# Mutating a minibinder against beta-hydroxyacyl-ACP dehydratase

The target is a bacterial beta-hydroxyacyl-ACP dehydratase: MMKPFMQQISQLSGAADRLTASASVPADSIWYSGHFPGTPLLPGIAILALVKEAISEAELREGKQVVMTGVGRVRFRLPVRPDDRMVIEIAREKKGAGFAYGFSVFLSEELACTGVLAARVVAR

The starting binder is: SDYKTFDDNANKAALVLFEFLDDIGAAVKNGESKAKKNAIKDKALKKLSKLRKKKPSADIDFAMRPVREPVKKLVAQ

Computed backbone of the complex, before any changes:
Amino acid sequence: MMKPFMQQISQLSGAADRLTASASVPADSIWYSGHFPGTPLLPGIAILALVKEAISEAELREGKQVVMTGVGRVRFRLPVRPDDRMVIEIAREKKGAGFAYGFSVFLSEELACTGVLAARVVAR
Amino acid sequence: SDYKTFDDNANKAALVLFEFLDDIGAAVKNGESKAKKNAIKDKALKKLSKLRKKKPSADIDFAMRPVREPVKKLVAQ
């Protein structure tokens, strides 16, 4: 329950500086509620939520907690439908005291979505 | 075929969702009360409402709709 979107991520491999995730969102997900009657499509913001959760989990496994501070250059090329298998590739760059994460989402090896998430490390 | 993009307000709505996911995850992990979880939900919904109010458009309403229901449902459980 705490991480319902991690249940939609079936594989998460690699280190936080370069990682790959596989994900799919089943047809009964609340993400499709009203989006759209007769034609369920995964909202773009749900894709970003999956990317964010993958990043957060990979950083946590390496002893870091990060907070997202920016979203940019998000572009969508293909619709994502229920049960479509997304392959998410993420590469990290250090930017000042934080990170920028470039991500690409593929459906059957075709590019469906790209963008950048920025984050800072939580002080501990 | 053609690229579709997020505008500034969609980017900001995504950040509100990210903050909500972090806050609710911590509250569940820490065994926080239902009242605390509802406060986290209300904070997120208030921020989304401010984004809609500040730049009212069909695009903002359309982008915010898929965020509001998951936010409500995750706390109601």

All structures and binding changes here come from a model's assessment of each variant's interface, not from measurement.

## Trial 1

Binder loop residue Thr5 rests on target Arg75, and Phe62 in helix 3 grazes target His35. What does Thr5Tyr/Phe62Tyr do?

Predicted binding is about the same, so the start remains the running best. Tyr5 keeps the Arg75 contact and Tyr62 meets target Phe36, suggesting room for both tyrosines but little benefit.

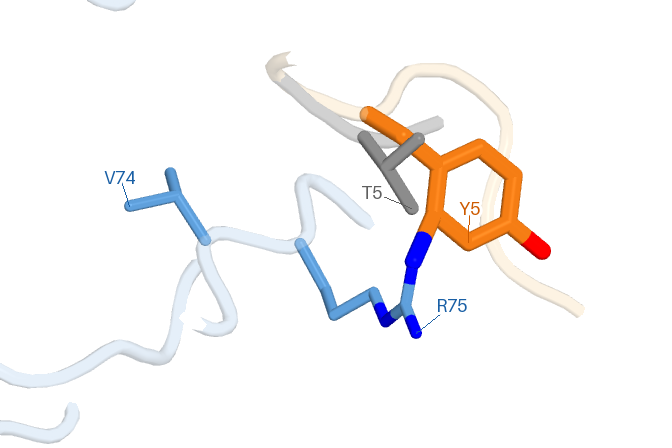
Thr5Tyr, with the old side chain gray, the new one orange, and target Val74 and Arg75 blue. Dashes in these pictures mark polar contacts in a single prediction; the discussion ignores those that don't recur across predictions.

## Trial 2

In binder helix 1, Asn11 hydrogen-bonds to the backbone of target Val71, and Asp22 forms a salt bridge with target Lys52. How does Asn11Ala/Asp22Tyr fare?

The pair is computed to be strongly unfavorable. Ala11 touches Val71 without the hydrogen bond, and Tyr22 finds no lasting partner. Losing the charge pair may be the main cost, though neither mutation is tested alone.

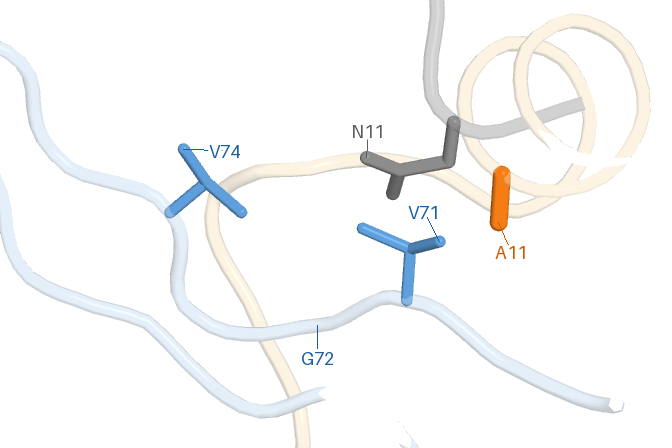
Asn11Ala beside target Val71, Gly72 and Val74.

## Trial 3

Binder loop residue Phe6 nestles against target Leu48, Val74 and Phe76, while Phe18 in helix 1 meets target Leu48, Lys52, Met68 and Leu117. What follows from Phe6Asp/Phe18Val?

It is predicted to diminish binding greatly. The binder shifts, with Asp6 only brushing target Arg73 and Val18 touching target Ile45 and Lys52. A carboxylate and a short branch probably cannot cover these largely hydrophobic patches.

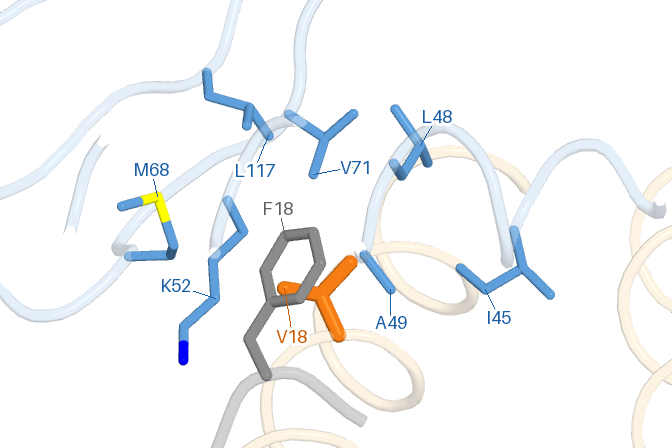
Phe18Val among target Ile45, Leu48, Lys52 and Met68.

## Trial 4

Binder Phe18 occupies the target's Leu48 and Met68 patch, and Arg65 in helix 3 skims target Gly34. What about Phe18Pro/Arg65Gln?

This is computed to be highly unfavorable, and the binder cannot be placed reliably. Proline removes the aromatic ring and a backbone hydrogen-bond donor, so it may both empty the patch and distort helix 1.

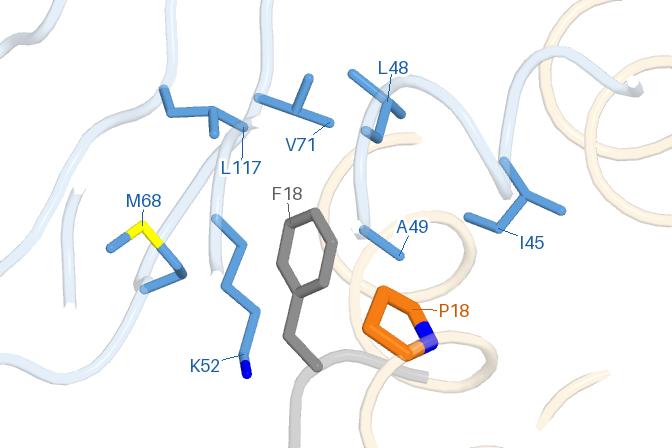
Phe18Pro near target Leu48, Met68 and Leu117.

## Trial 5

Binder loop residues Lys4 and Phe6 form backbone hydrogen bonds with target Phe76 and Val74, respectively. What is the effect of Lys4Tyr/Phe6Leu?

It is computed to be roughly neutral. Both bonds persist, Tyr4 leans on Phe76, and Leu6 touches Val74 and Phe76. Leucine apparently supplies enough hydrophobic bulk to keep the loop seated.

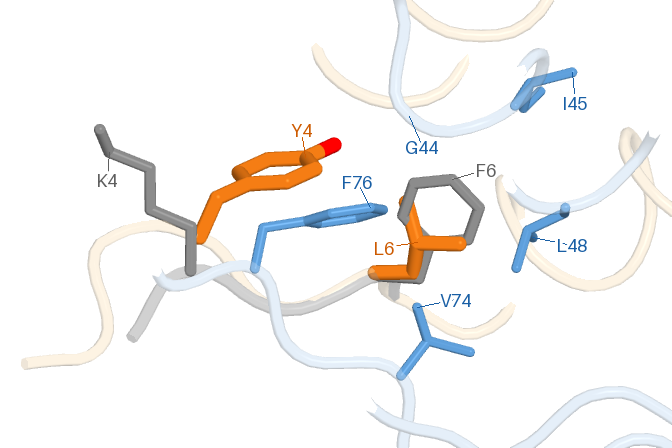
Lys4Tyr/Phe6Leu alongside target Leu48, Val74 and Phe76.

## Trial 6

Target Ile45 touches binder Ala13 in helix 1 lightly and Val67 in helix 3 more fully. How does Ala13Tyr/Val67Ile compare?

Little changes in predicted binding. Tyr13 makes no consistent target contact, and Ile67 stays on Ile45, probably doing the same job as the chemically similar valine.

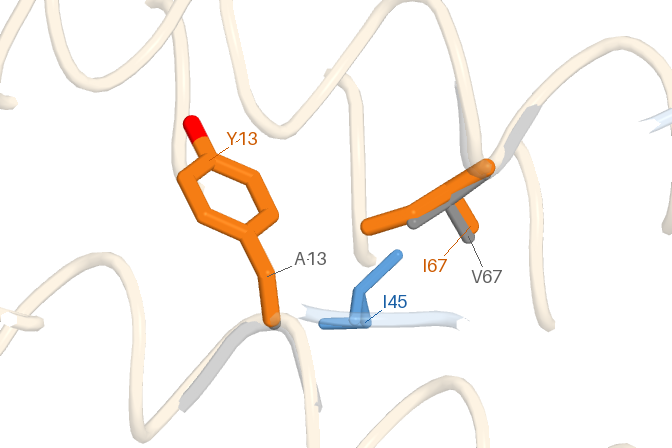
Ala13Tyr/Val67Ile around target Ile45.

## Trial 7

Binder Phe18 lies against target Leu48, Met68 and Leu117, while Phe62 just reaches target His35. What happens with Phe18Asn/Phe62Leu?

The mutations are predicted to diminish binding sharply, leaving no dependable bound arrangement. Small, polar asparagine is the likelier cause, being a poor match for those nonpolar side chains.

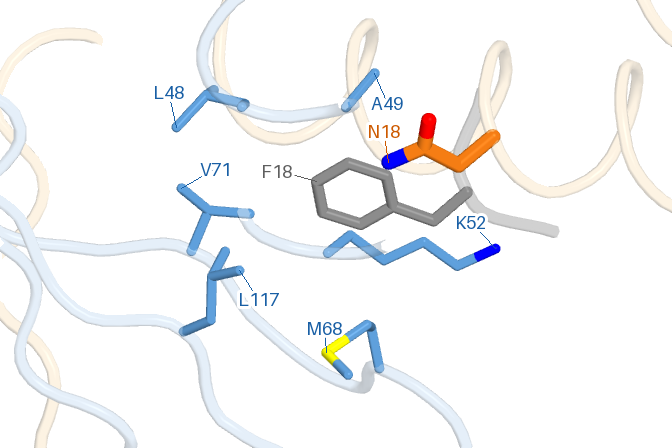
Phe18Asn facing target Leu48, Met68 and Leu117.

## Trial 8

Binder Asn11 bonds to the backbone of target Val71, and Phe18 has target Lys52 among its neighbors. What does Asn11Phe/Phe18Glu bring?

The result is computed to be very unfavorable, and the binder's position becomes uncertain. Glutamate could in principle pair with Lys52, but burying its charge among hydrophobic residues probably costs more.

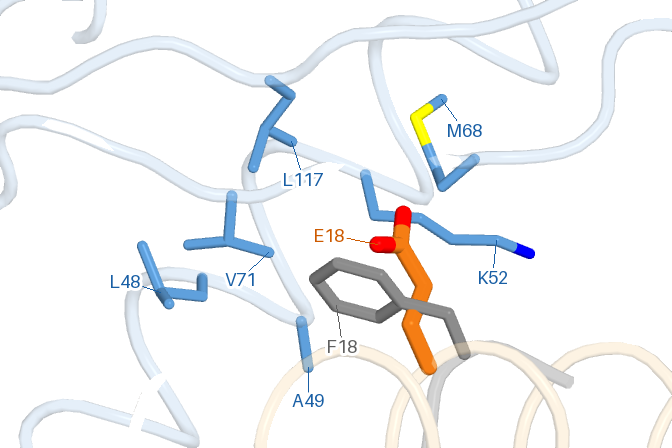
Phe18Glu, overlaid on the earlier design's pose, near target Leu48, Lys52 and Met68.

## Trial 9

In binder helix 1, Asn11 contacts target Val71 and Ala13 grazes target Ile45. How does Asn11His/Ala13Thr turn out?

Predicted binding holds about level, and the start is still the running best. His11 keeps the hydrogen bond and adds target Gly72, while Thr13 settles on Ile45. Histidine seems an adequate polar substitute.

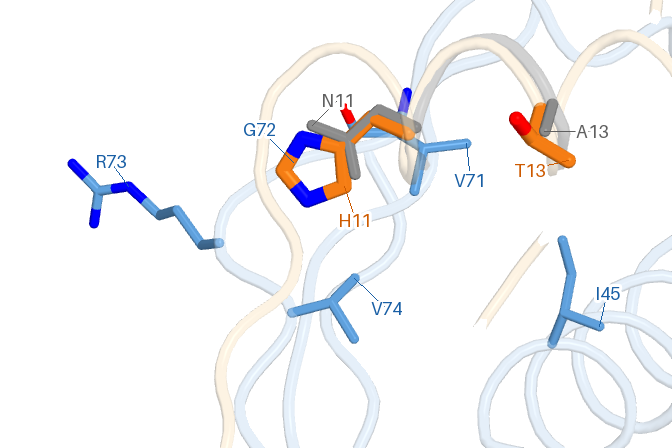
Asn11His/Ala13Thr with target Ile45, Val71 and Gly72.

## Trial 10

Binder loop residue Tyr3 lies on target Phe76 and Arg77, and Pro70 in helix 3 on target Ile30 and Trp31. What comes of Tyr3Trp/Pro70Ser?

The pair is predicted to boost binding greatly and becomes the running best. Trp3 additionally reaches target Arg75 and Leu111. Ser70 only brushes Ile30, but other helix 3 contacts rearrange. The larger ring, relief from a helical proline, or both could be responsible.

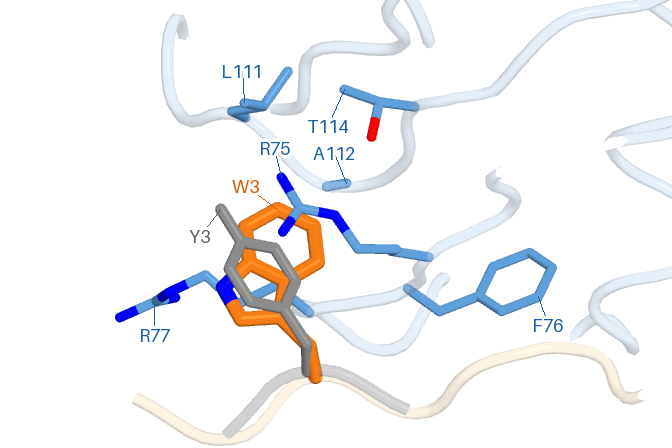
Tyr3Trp beside target Arg75, Phe76, Arg77 and Leu111.

## Trial 11

Binder Lys4 pairs its backbone with target Phe76, and Leu17 in helix 1 touches target Ile45. What does Lys4Phe/Leu17Phe do?

The change is computed to be about neutral and is not kept. Phe4 retains the backbone bond and rests on Phe76, while Phe17 adds target Phe5, Trp31 and Ala49. The contacts do not explain why this extra coverage brings no gain.

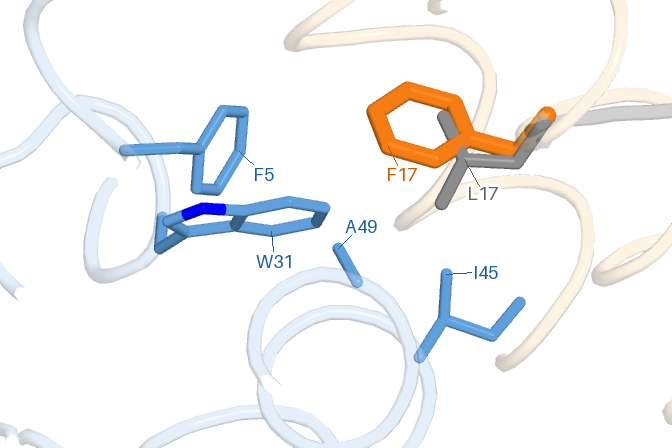
Leu17Phe among target Phe5, Trp31, Ile45 and Ala49.

## Trial 12

Binder Asn11 hydrogen-bonds to target Val71, and Phe62 now sits against target His35 and Pro43. How does Asn11Glu/Phe62Ala fare?

With predicted binding essentially unchanged, the running best stands. Glu11 touches Val71 without the bond, and Ala62 keeps Pro43. That bond thus appears dispensable, pointing toward Asp22Tyr as the problem in trial 2.

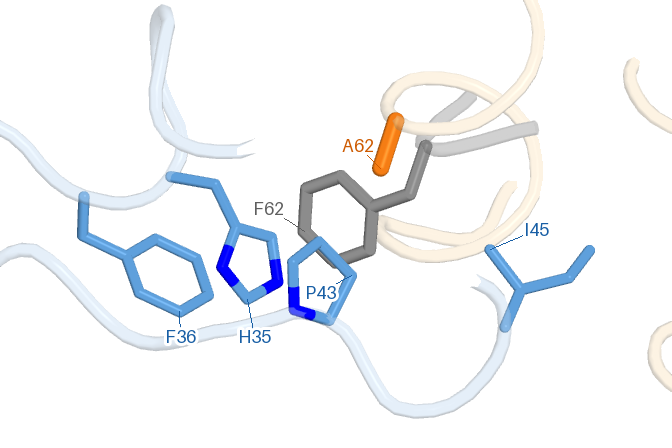
Phe62Ala near target His35, Phe36 and Pro43.

## Trial 13

Binder Leu17 meets target Ile45, and neighboring Phe18 covers the target's Leu48 and Met68 patch. What follows from Leu17Ala/Phe18Tyr?

Together they are computed to be strongly unfavorable, and no trustworthy placement emerges. Tyrosine's hydroxyl may be hard to bury here, although trimming Leu17 could also contribute.

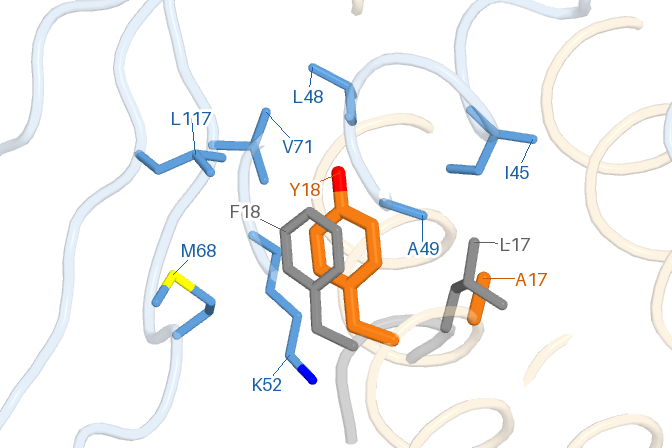
Leu17Ala/Phe18Tyr facing target Ile45, Leu48 and Met68.

## Trial 14

The binder's terminal Ser1 skims target Arg77, while Phe18 contacts target Leu48, Lys52, Met68 and Leu117. What about Ser1Ala/Phe18Val?

This is predicted to diminish binding severely. Ala1 rests on Arg77, and Val18 keeps Lys52 and Met68 but loses both leucines. Since the terminal mutation is mild, position 18 probably needs size as well as hydrophobicity.

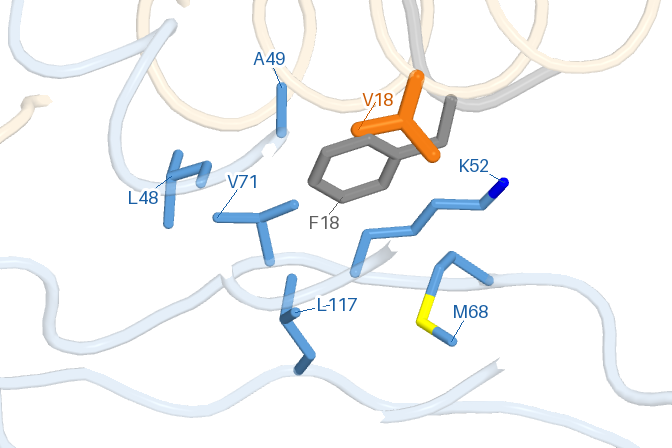
Phe18Val with target Leu48, Lys52, Met68 and Leu117.

## Trial 15

Binder Phe6 touches target Ile45, Leu48, Val74 and Phe76, and Leu21 in helix 1 touches target Phe5, Ala49 and Glu53. How does Phe6Gly/Leu21Tyr compare?

It is computed to be highly unfavorable. Tyr21 keeps Phe5 and Ala49, but Gly6 has no stable contact, the binder shifts, and its Trp3 loses target Arg75, Arg77 and Leu111. Flexible glycine likely leaves the loop unanchored.

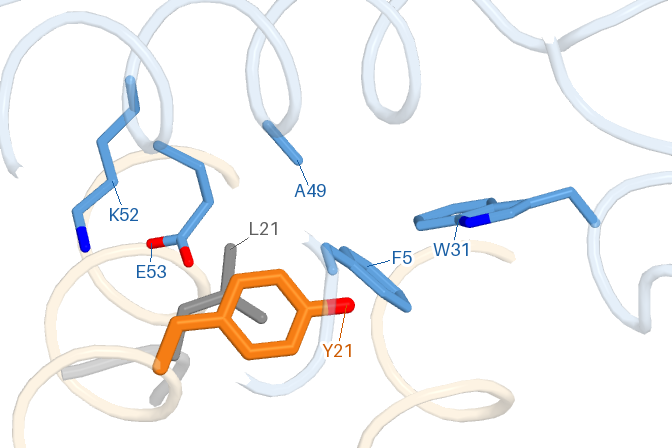
Leu21Tyr beside target Phe5, Ala49 and Glu53.

## Trial 16

Binder Trp3 spans target Arg75, Phe76, Arg77 and Leu111, and Pro66 in helix 3 meets target Ile30 and Trp31. What happens with Trp3Tyr/Pro66Phe?

Predicted to boost binding, this variant becomes the running best. Tyr3 forms a backbone hydrogen bond with Phe76 and lies along the target loop through Pro79, while binder Asp2 gains a salt bridge to Arg75. Phe66 keeps proline's partners and adds target Phe5. An aromatic ring plausibly suits both this hydrophobic patch and the helix, though its effect is not isolated.

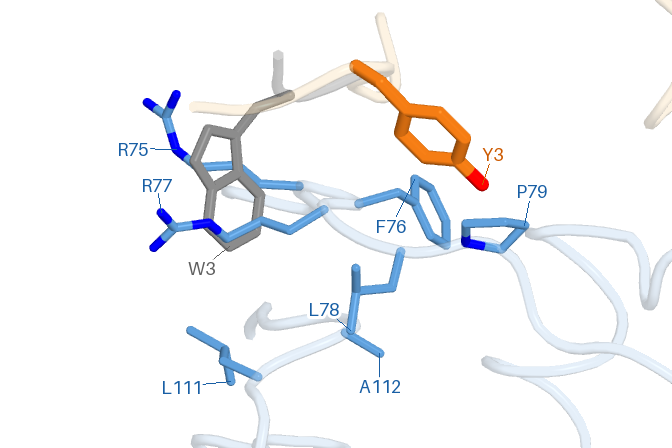
Trp3Tyr along target Arg75, Phe76, Arg77, Leu78 and Pro79.

## Trial 17

In binder helix 3, Asp59 hydrogen-bonds to the backbone of target Gly44 and Ile45, and Ser70 touches target Phe5. What is the effect of Asp59Ile/Ser70Leu?

Predicted binding scarcely moves, so the running best stays. Ile59 loses those bonds and only grazes Ile45, while Leu70 contacts target Phe5 and Ile30. The loss and gain may cancel, or both may be small.

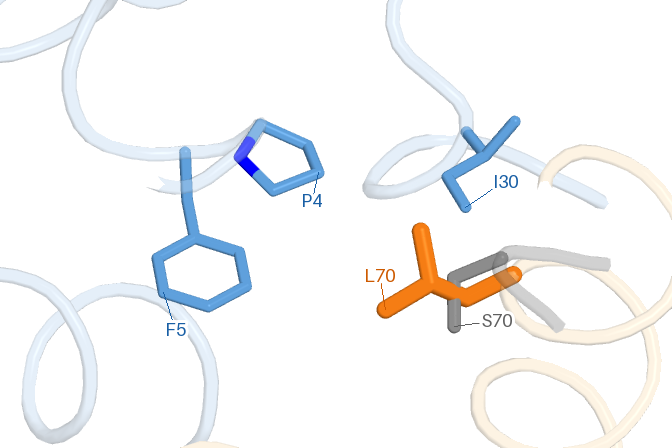
Ser70Leu near target Pro4, Phe5 and Ile30.

## What this target wants from a binder

The overall best design comes from trial 16: SDYKTFDDNANKAALVLFEFLDDIGAAVKNGESKAKKNAIKDKALKKLSKLRKKKPSADIDFAMRFVRESVKKLVAQ

With position 3 back to tyrosine, it differs from the start only by Pro66Phe/Pro70Ser, a combination predicted to boost binding greatly.

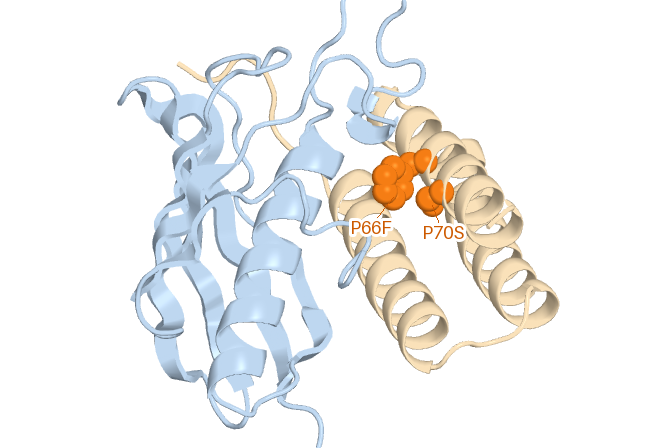
The final complex, with the target pale blue, the binder pale orange, and the Pro66Phe/Pro70Ser side chains as orange spheres.

The predictions favor two hydrophobic anchors on the binder. Phe18 fits against target Leu48, Met68 and Leu117, and every variant replacing it fares far worse, although each carries a second mutation. Position 6 accepts phenylalanine or leucine against target Val74 and Phe76, in a loop that pairs with the target's backbone. Keeping binder Asp22 opposite target Lys52 also appears useful.

In helix 3, the predictions favor replacing the prolines, with phenylalanine at 66 against target Phe5, Ile30 and Trp31, and serine or possibly leucine at 70. Binder positions 4, 5, 11, 13 and 62 tolerate some variety. The modelled results argue against glycine or aspartate at 6, and against smaller, polar, charged or helix-breaking residues at 18.